The starting design was a 77-residue helical minibinder set against an endonuclease domain-containing protein from Chitinophagaceae.

Target sequence: MKNTTSDSDKHYGYQLADPLFYVALKQYAQRMRAQPTHAEMLLWNALRGKKLDGHKFRRQHIIGRYITDLVCLKKRLIIEIDGLIHQLPDNQQSDAERQEELEGMGFTVTRFTNKEVETQLEDVLEKIGSILNKLQEISTQ

Starting binder sequence: MKAEEIIDEIVEKASKRYSSKYKDMYKEFLEEAVNATDEEGIELIFEFLEDVPREERRDLFFILAEIYIELRKKLKQ

Folding the sequences together gives this model.
């Protein structure tokens, strides 16, 4: 058993492997792409089409059992907007599990607030570019 | 175990693991979901999310999906 609070004693981890969960997850991602927040729209418009140094980003993309706000797969970089601020206050253990699982898959997770994206977009893009320059691409043979 | 007892157990577990902010919503959602088909249950999740602030919908989606699937499994037993 992996990525739960304990092996099978709560059983919520096994529920997330259910095929019905992924049907719901796919539909959720589709709806959120259609209804972005203002900050999501600003950052996506700046990143889409490889506009930031040729890096391909995807939005509301499923990785494992999680939906990420933005991701560059080749660099394994996830960008979260208002990550911990948007999460429910009592949900810190689940947040730590999500973080550990994504990092265990080799992803770097960086976070910005809605305000940073909405009022300091150029600074946000510079930081993302700097992080991308430090990260190695997923090598191919 | 009757549906009400199953629902109360699931609501308590979810409130402890995730968030008590929406405890009443978890219960209301599961009560409406008891007789839902798979498609109806998934659509019900999104109906409940419409009143949730956009910024909280991702976390709450995961909670509602998980407790719905647990409900279905326990009702089959």
């Amino acid at each position: 058993m992996k990525n739960t609070t304990s092996d099978s004693d709560k059983h919520y981890g096994y529920q997330l492997a259910d095929p019905l969960f992924y049907v719901a997850l796919k539909q959720y991602a589709q709806r959120m792409r259609a209804q972005p927040t203002h900050a999501e729209m600003l950052l996506w418009n700046a990143l889409r089409g490889k506009k930031l140094d040729g890096h391909k980003f995807r939005r509301q993309h499923i990785i494992g059992r999680y939906i990420t706000d933005l991701v560059c797969l080749k660099k394994r970089l996830i960008i979260e907007i208002d990550g911990l601020i948007h999460q429910l206050p009592d949900n810190q253990q689940s947040d730590a599990e999500r973080q550990e699982e994504l990092e265990g898959m080799g992803f770097t997770v960086t976070r910005f607030t809605n305000k940073e994206v909405e009022t300091q977009l150029e600074d946000v893009l510079e930081k993302i570019g700097s992080i991308l320059n430090k990260l190695q691409e997923i090598s191919t043979q | 175990m009757k549906a009400e007892e199953i629902i109360d157990e699931i609501v308590e577990k979810a409130s402890k693991r995730y968030s008590s902010k929406y405890k009443d919503m978890y219960k209301e959602f599961l009560e409406e979901a008891v007789n839902a088909t798979d498609e109806e249950g998934i659509e019900l999740i999104f109906e409940f999310l419409e009143d949730v602030p956009r910024e909280e919908r991702r976390d709450l989606f995961f909670i509602l999906a998980e407790i719905y699937i647990e409900l279905r499994k326990k009702l089959k037993q």

The binder's third and fourth helices lay along the target helix bearing Leu20, Phe21, Ala24, Leu25 and Tyr28. Beside this largely nonpolar strip, binder Arg54 formed a salt bridge with target Glu40, and binder Arg58 with target Asp69 and Glu80. The binder's first helix and following loop reached target Tyr12, Leu88, Asp90 and Asn91.

All structures and binding effects here were computed rather than measured, and may be mistaken. Each variant was built on and compared with the parent sequence, the best design up to that point.

## Variant 1: S19G/I69R

S19G/I69R probably left the binder binding less tightly, and no reliable pose was predicted. Binder Ser19 had touched target Leu88, while Ile69 had rested against target Gln15, Asp18, Leu20 and Phe21. A charged arginine may have suited that partly greasy patch poorly, and glycine may have loosened the loop. Both edits were dropped.

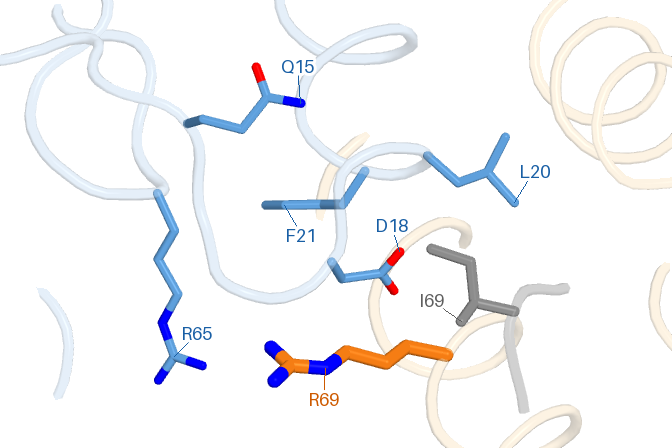
I69R near target Gln15, Asp18, Leu20 and Phe21, with the old side chain gray, the new one orange and target residues blue. In every panel, a dashed line is a polar contact in that particular model; the text counts only contacts that most of the models share.

## Variant 2: K13L/E43Y/E66F/R72W

With K13L/E43Y/E66F/R72W, the binder was predicted to bind less avidly, and the parent stayed. Binder Lys13 and Glu66 had flanked target Tyr12, Glu43 had paired with target Arg31, and Arg72 had touched target Leu20. Four charged side chains became hydrophobic or aromatic, but without a dependable pose none could be singled out.

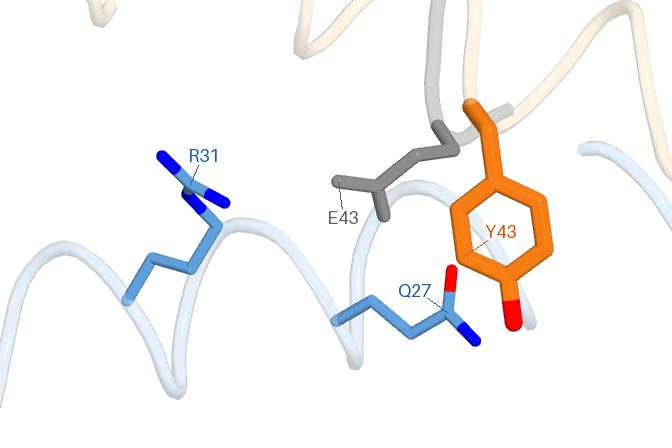
E43Y beside target Gln27 and Arg31.

## Variant 3: K27L/R54P

Following K27L/R54P, the modelled complex was less stable and its arrangement uncertain, so neither edit was kept. Binder Lys27 had made no lasting contact. Binder Arg54, however, had touched target Met32, hydrogen-bonded to the Gln35 backbone and paired with Glu40. Proline can supply neither polar interaction, making it the likelier cause.

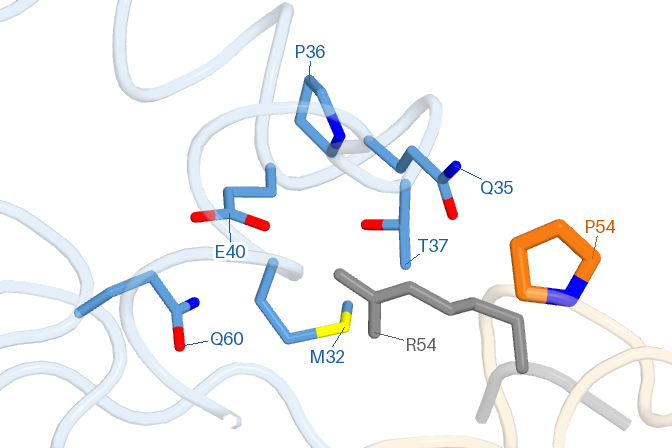
R54P among target Met32, Gln35 and Glu40.

## Variant 4: R17Y/R57N/D59H/F61A

R17Y/R57N/D59H/F61A weakened predicted binding, gave no trustworthy pose and was discarded. Binder Arg17 had touched target Tyr12, Arg57 had grazed target Tyr28 and Gln35, and Asp59 had met target Gln87 and Leu88. Binder Phe61 had covered target Ala24, Leu25 and Tyr28, so shrinking it to alanine plausibly left a hollow in the interface.

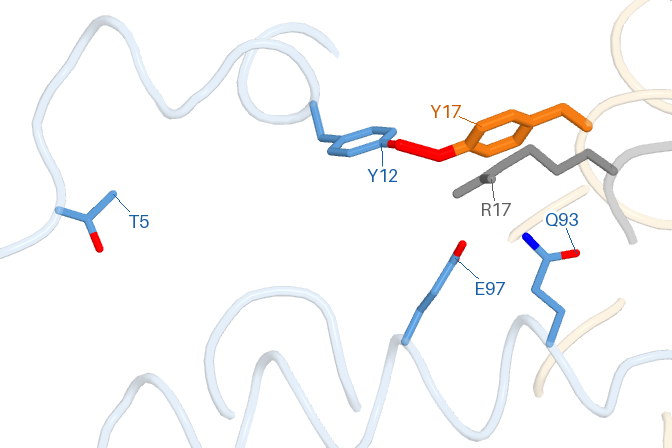
R17Y near target Tyr12, Gln93 and Glu97.

## Variant 5: R17M/R72Y

With R17M/R72Y, the binder may well have bound less avidly; the prediction found no clear placement, and the parent stood. The binder's two arginines had leaned on target Tyr12 and Leu20, respectively. Methionine and tyrosine could in principle pack there too, so the old contacts did not explain the loss.

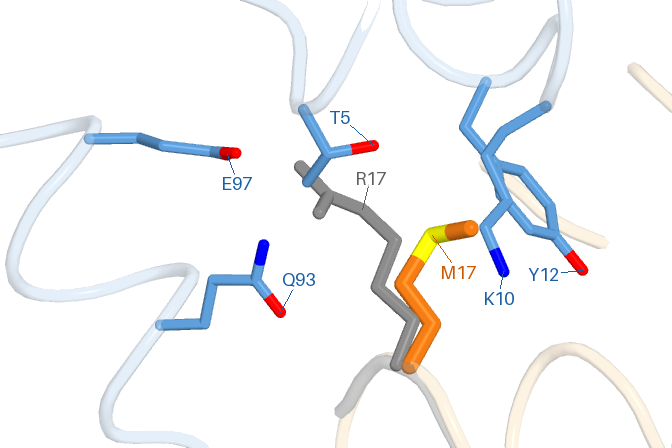
R17M near target Lys10, Tyr12 and Glu97, with the variant laid onto the parent's pose.

## Variant 6: Y18I/A65L

Following Y18I/A65L, the predicted complex was more stable, and this became the parent sequence. Binder Ala65 had touched only target Phe21, whereas leucine also reached Ala24, probably filling spare room along the nonpolar strip. Binder Ile18 only skimmed target Asp90 and Asn91, without tyrosine's backbone hydrogen bond to Asn91. Elsewhere, binder Arg54 reached target Pro36 and binder Arg57 hydrogen-bonded to target Gln35, while packing around target Leu88 fell away.

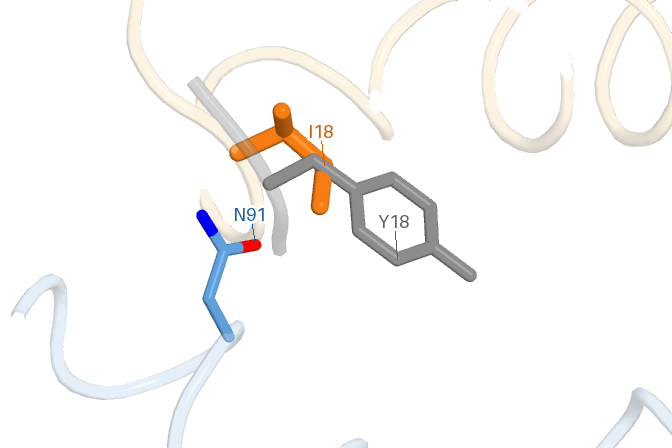
Y18I beside target Asn91, with the old binder laid onto the new pose.

## Variant 7: F62G/E66H/R72S/K73F

F62G/E66H/R72S/K73F left the binder with a far weaker predicted hold and no credible pose, and was rejected. Binder Phe62 had nestled against target Phe21, Leu25 and Ile67; glycine removes that side chain entirely and tends to destabilize helices. Binder Arg72 had bridged to target Asp18 and touched Leu20, so its loss may have contributed. Binder Lys73 had touched target Tyr14, while Glu66 had no steady partner.

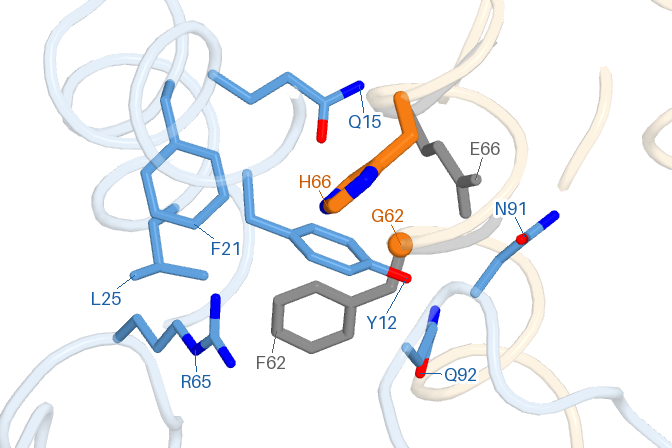
F62G and E66H near target Gln15, Phe21, Leu25 and Arg65.

## Variant 8: E43K/D59N

With E43K/D59N, the binder was expected to bind more avidly, and both edits were carried forward. Binder Asp59 had only brushed target Ile85, His86 and Asn91, while asparagine settled against target Leu88. A neutral amide may have been easier to bury there. Binder Lys43 made no persistent contact, so the former salt bridge to target Arg31 was apparently dispensable.

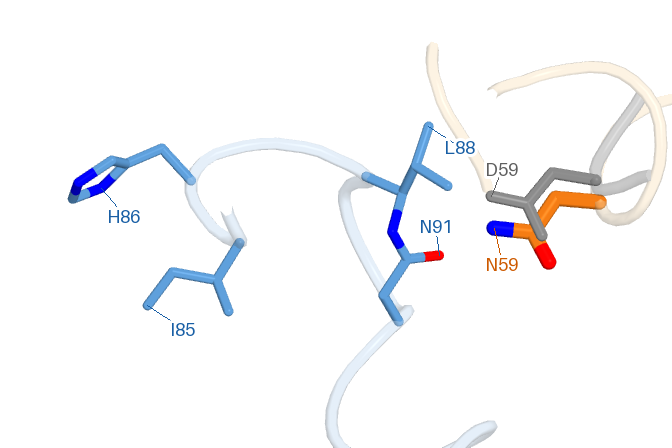
D59N near target Ile85, His86, Leu88 and Asn91.

## Variant 9: I18Y/R58K/F61L/E66W

Following I18Y/R58K/F61L/E66W, the computed complex was more stable, giving a new parent with a shifted pose. Binder Lys58 kept arginine's links to target Asp69 and the Ile67 backbone, gave up Tyr28 and Glu80, and gained packing on Met32 and Ile67 and a hydrogen bond to Gln60. Binder Leu61 still covered target Leu25 and Tyr28, but not Ala24.

The binder's restored Tyr18 lay against target Glu97, which also paired with binder Arg17, while binder Trp66 hardly reached target Phe21. Binder Leu49 gained target Tyr28, and binder Phe62 lost target Leu25 and Ile67. The benefit may have come from this resettling as a whole.

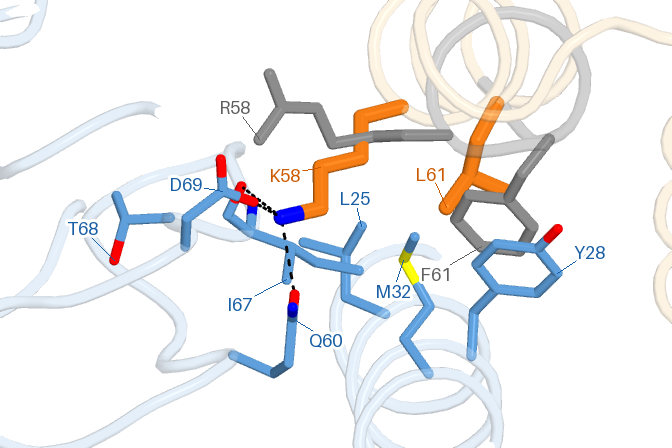
R58K and F61L among target Leu25, Tyr28, Gln60, Ile67 and Asp69.

## Variant 10: Y18M/S19D/S20E/E55D

Y18M/S19D/S20E/E55D sharply weakened predicted binding, left the pose unresolved and was set aside. The binder's two serines had sat close to target Asp90, so acids there probably brought repulsion. The edits also replaced binder Tyr18, which had rested on target Glu97, and shortened Glu55, which had met target Gly83, Ile85 and His86.

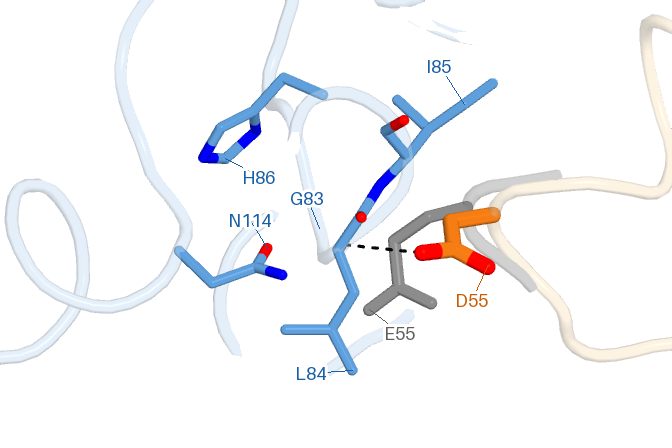
E55D beside target Gly83, Ile85 and His86.

## Variant 11: E55G/F62V

With E55G/F62V, the binder was predicted to bind more avidly, and the pair entered the parent sequence. Binder Val62 retained phenylalanine's contacts with target Phe21, Arg65 and Tyr66, while Gly55 only grazed target Ile85 and His86, where glutamate had made firmer contact. Binder Asn59 gained target Ser94 and a hydrogen bond to Arg98, although binder Lys58 lost its bond to the target Ile67 backbone. Smaller side chains may have let the fourth helix seat more comfortably.

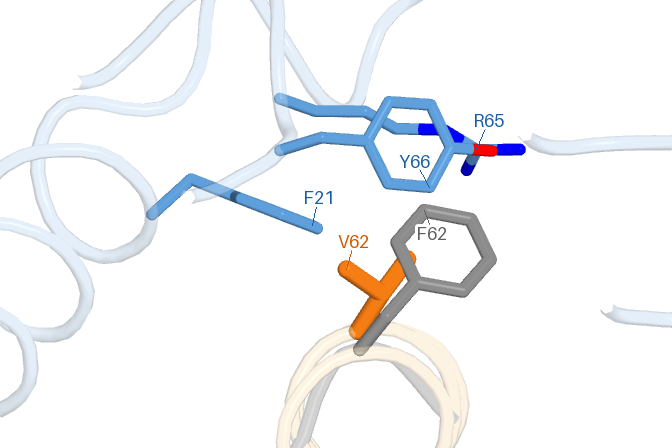
F62V against target Phe21, Arg65 and Tyr66.

## Variant 12: K58Q/L65M

Following K58Q/L65M, the modelled complex was much less stable, and the parent was retained. Binder Gln58 packed and hydrogen-bonded at target Ile67, but lacked lysine's salt bridge to Asp69 and contacts with Met32 and Gln60. Binder Met65 added target Leu20 to leucine's contacts, while binder Tyr18 slipped off target Glu97. Losing the positive charge at 58 seemed the likeliest cause.

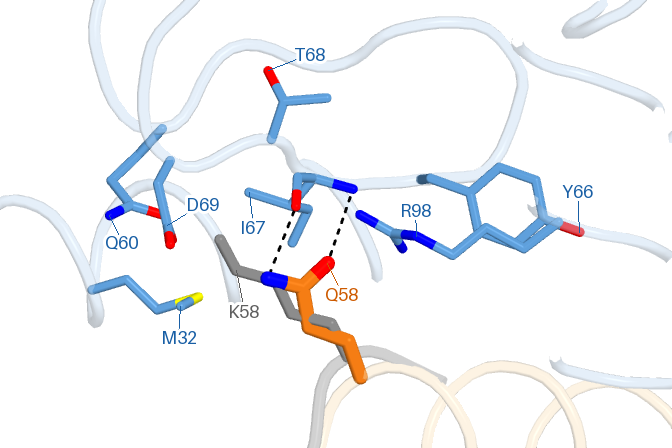
K58Q near target Gln60, Ile67 and Asp69.

## Variant 13: F46R/K58T/L61Y/I69W

F46R/K58T/L61Y/I69W greatly reduced predicted affinity, yielded no convincing pose and was abandoned. Arginine put a positive charge where binder Phe46 had lain against target Ala24, Gln27, Tyr28 and Arg31, and threonine could not replace binder Lys58's bridge to target Asp69. Larger rings at binder 61 and 69 may also have crowded target Tyr28 and Phe21, respectively.

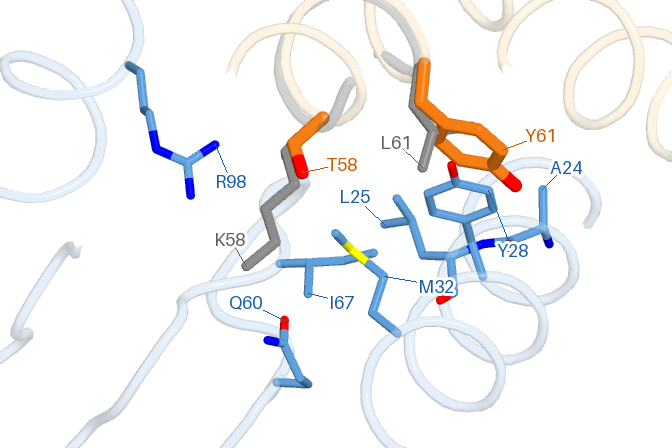
K58T and L61Y near target Leu25, Tyr28, Gln60 and Ile67, with the variant laid onto the parent's pose.

## Variant 14: K21Y/W66V

With K21Y/W66V, the binder was expected to bind less avidly, so the parent stayed. Binder Tyr21 touched target Pro89, where lysine had met Asp90, and binder Tyr18 left target Glu97. Yet binder Val66 touched target Phe21 more than tryptophan had, and binder Ser19 and Ser20 engaged target Asp90. These mixed changes offered no clear explanation.

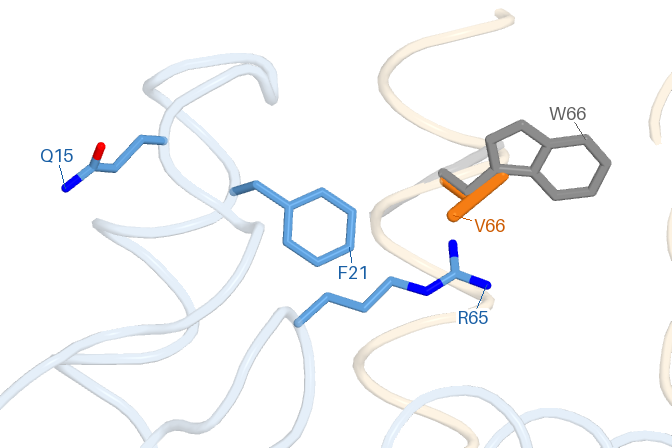
W66V near target Gln15, Phe21 and Arg65.

## Variant 15: L65I/I69G

Following L65I/I69G, the predicted complex was less stable, and neither edit survived. Binder Ile65 kept target Phe21 and Ala24 and added Leu25, but Gly69 gave up isoleucine's packing against target Asp18 and Phe21. Binder Val62 also left that ring. Uncovering target Phe21 probably outweighed the gains, which included a hydrogen bond from binder Tyr18 to target Arg65.

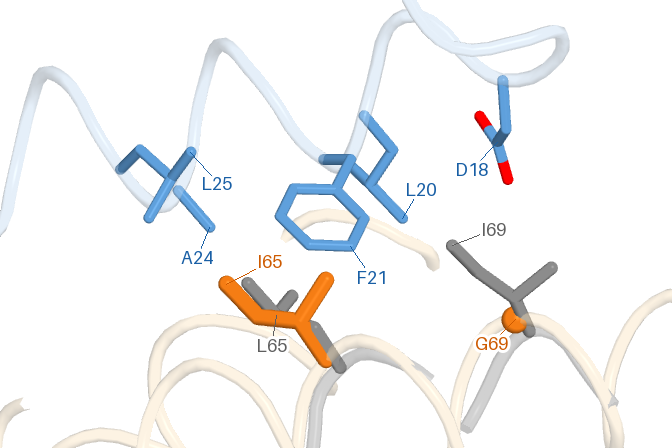
L65I and I69G along target Asp18, Phe21, Ala24 and Leu25.

## Variant 16: Y18V/F46Q

Y18V/F46Q probably left the binder binding less tightly in the prediction, and was not adopted. Binder Val18 merely skimmed target Gln93 and Ser94, losing tyrosine's packing and hydrogen bond with Glu97. Binder Gln46 hydrogen-bonded to target Gln27 and still touched Tyr28, but no longer covered Ala24 or Arg31. A polar amide seemed a poor substitute for the broad ring.

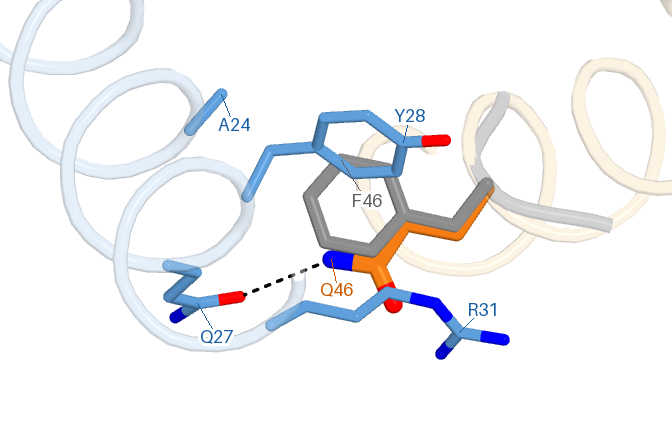
F46Q against target Ala24, Gln27, Tyr28 and Arg31.

## Variant 17: R54M/G55E

With R54M/G55E, the binder was predicted to bind far less avidly, and the parent held. Binder Arg54 had hydrogen-bonded to the target backbone at Met32 and Gln35 and paired with Glu40; methionine made only glancing contact. Binder Glu55 scarcely reached target Gly83, and binder Asn59 lost target Ser94. As with proline earlier, removing arginine's polar network probably mattered most.

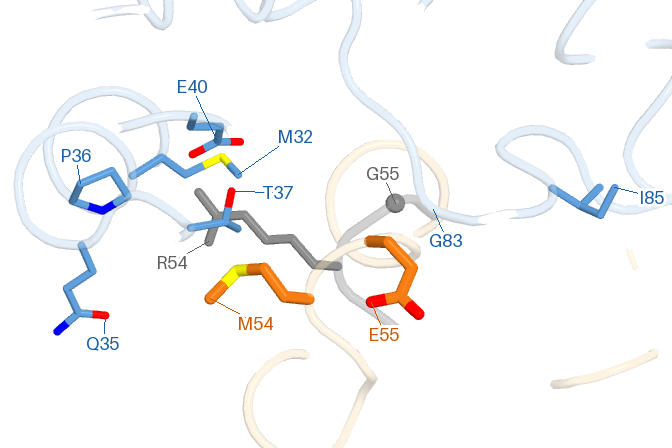
R54M and G55E near target Met32, Gln35, Glu40 and Gly83.

## Variant 18: F46M/E56Y

Following F46M/E56Y, the computed complex was less stable, and both edits were dropped. Binder Met46 retained target Ala24 and Tyr28 but not Gln27 or Arg31, suggesting that hydrophobicity alone could not replace the ring. Binder Tyr56 touched target Asn91 without glutamate's hydrogen bond or its contact with Ile85. Despite gains elsewhere, binder Asn59 lost its bond to target Arg98, and binder Val62 left target Phe21.

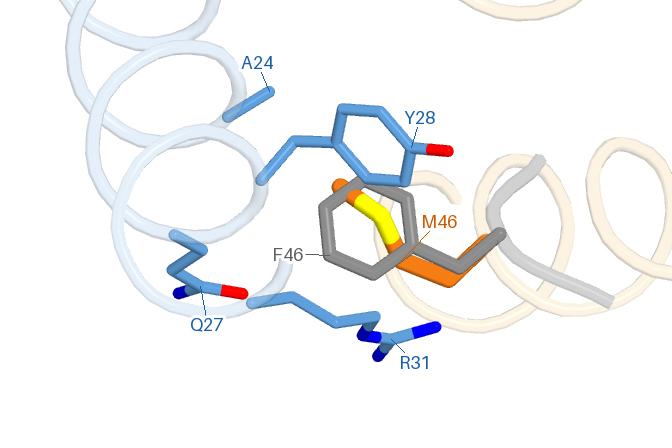
F46M beside target Ala24, Gln27, Tyr28 and Arg31.

## Variant 19: D38T/E56N/N59W/L61E

D38T/E56N/N59W/L61E left predicted binding much weaker, with no dependable pose, and was rejected. Glutamate placed a charge where binder Leu61 had covered target Leu25 and Tyr28. Tryptophan was probably too bulky for the site where binder Asn59 had hydrogen-bonded to target Asp95 and Arg98. Changing binder Asp38 and Glu56, which had met target Leu20 and Asn91 respectively, may have contributed.

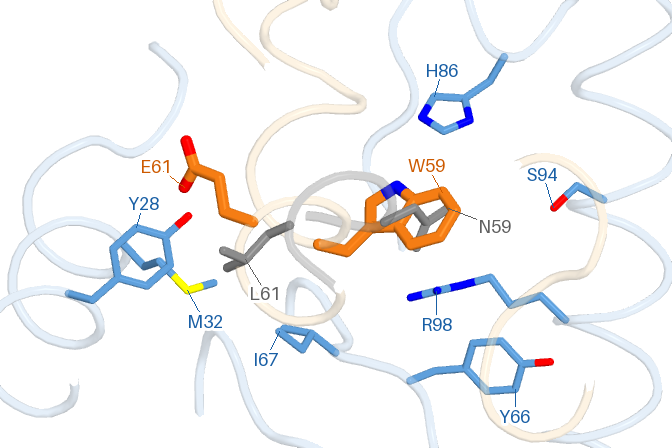
N59W and L61E near target Tyr28, Ser94 and Arg98.

## What the predictions favored

The best design was variant 11, which differed from the start by E43K/E55G/R58K/D59N/F61L/F62V/A65L/E66W. It was predicted to bind far better than the starting design, through a confidently modelled interface.

Final binder sequence: MKAEEIIDEIVEKASKRYSSKYKDMYKEFLEEAVNATDEEGIKLIFEFLEDVPRGERKNLLVILLWIYIELRKKLKQ

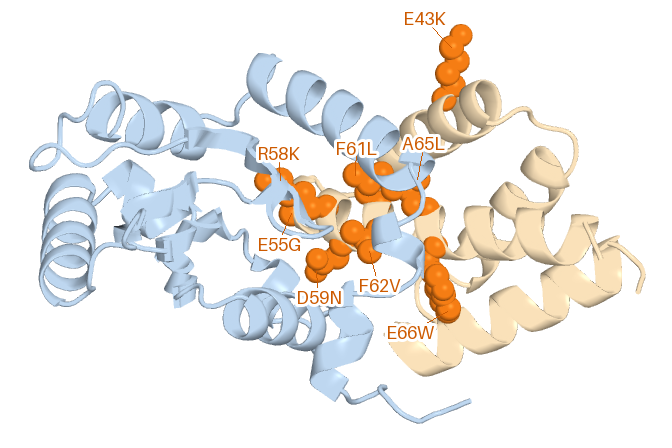
The final complex, with the target pale blue, the binder pale orange and side chains that differ from the start as orange spheres.

Because edits always came in groups, preferences at single positions remained inferences. The predictions favored well-fitted nonpolar cover for the target strip from Leu20 to Tyr28: a broad ring at binder 46, and moderate aliphatic side chains at Leu61, Val62, Leu65 and Ile69, supported by Ile42, Leu49 and Tyr68.

Beside that strip, they favored two positive binder anchors, Arg54 for target Glu40 and the nearby backbone, and Lys58 for target Asp69 and Gln60. A small neutral amide at binder 59 suited target Asp95 and Arg98, glycine was accommodated at binder 55, and binder Arg17 and Tyr18 engaged target Glu97.

The changes to avoid, by these predictions, were neutralizing either anchor, putting charges on the nonpolar strip, cutting its covering side chains down to glycine or alanine, adding bulk at binder 59, and placing acids beside target Asp90.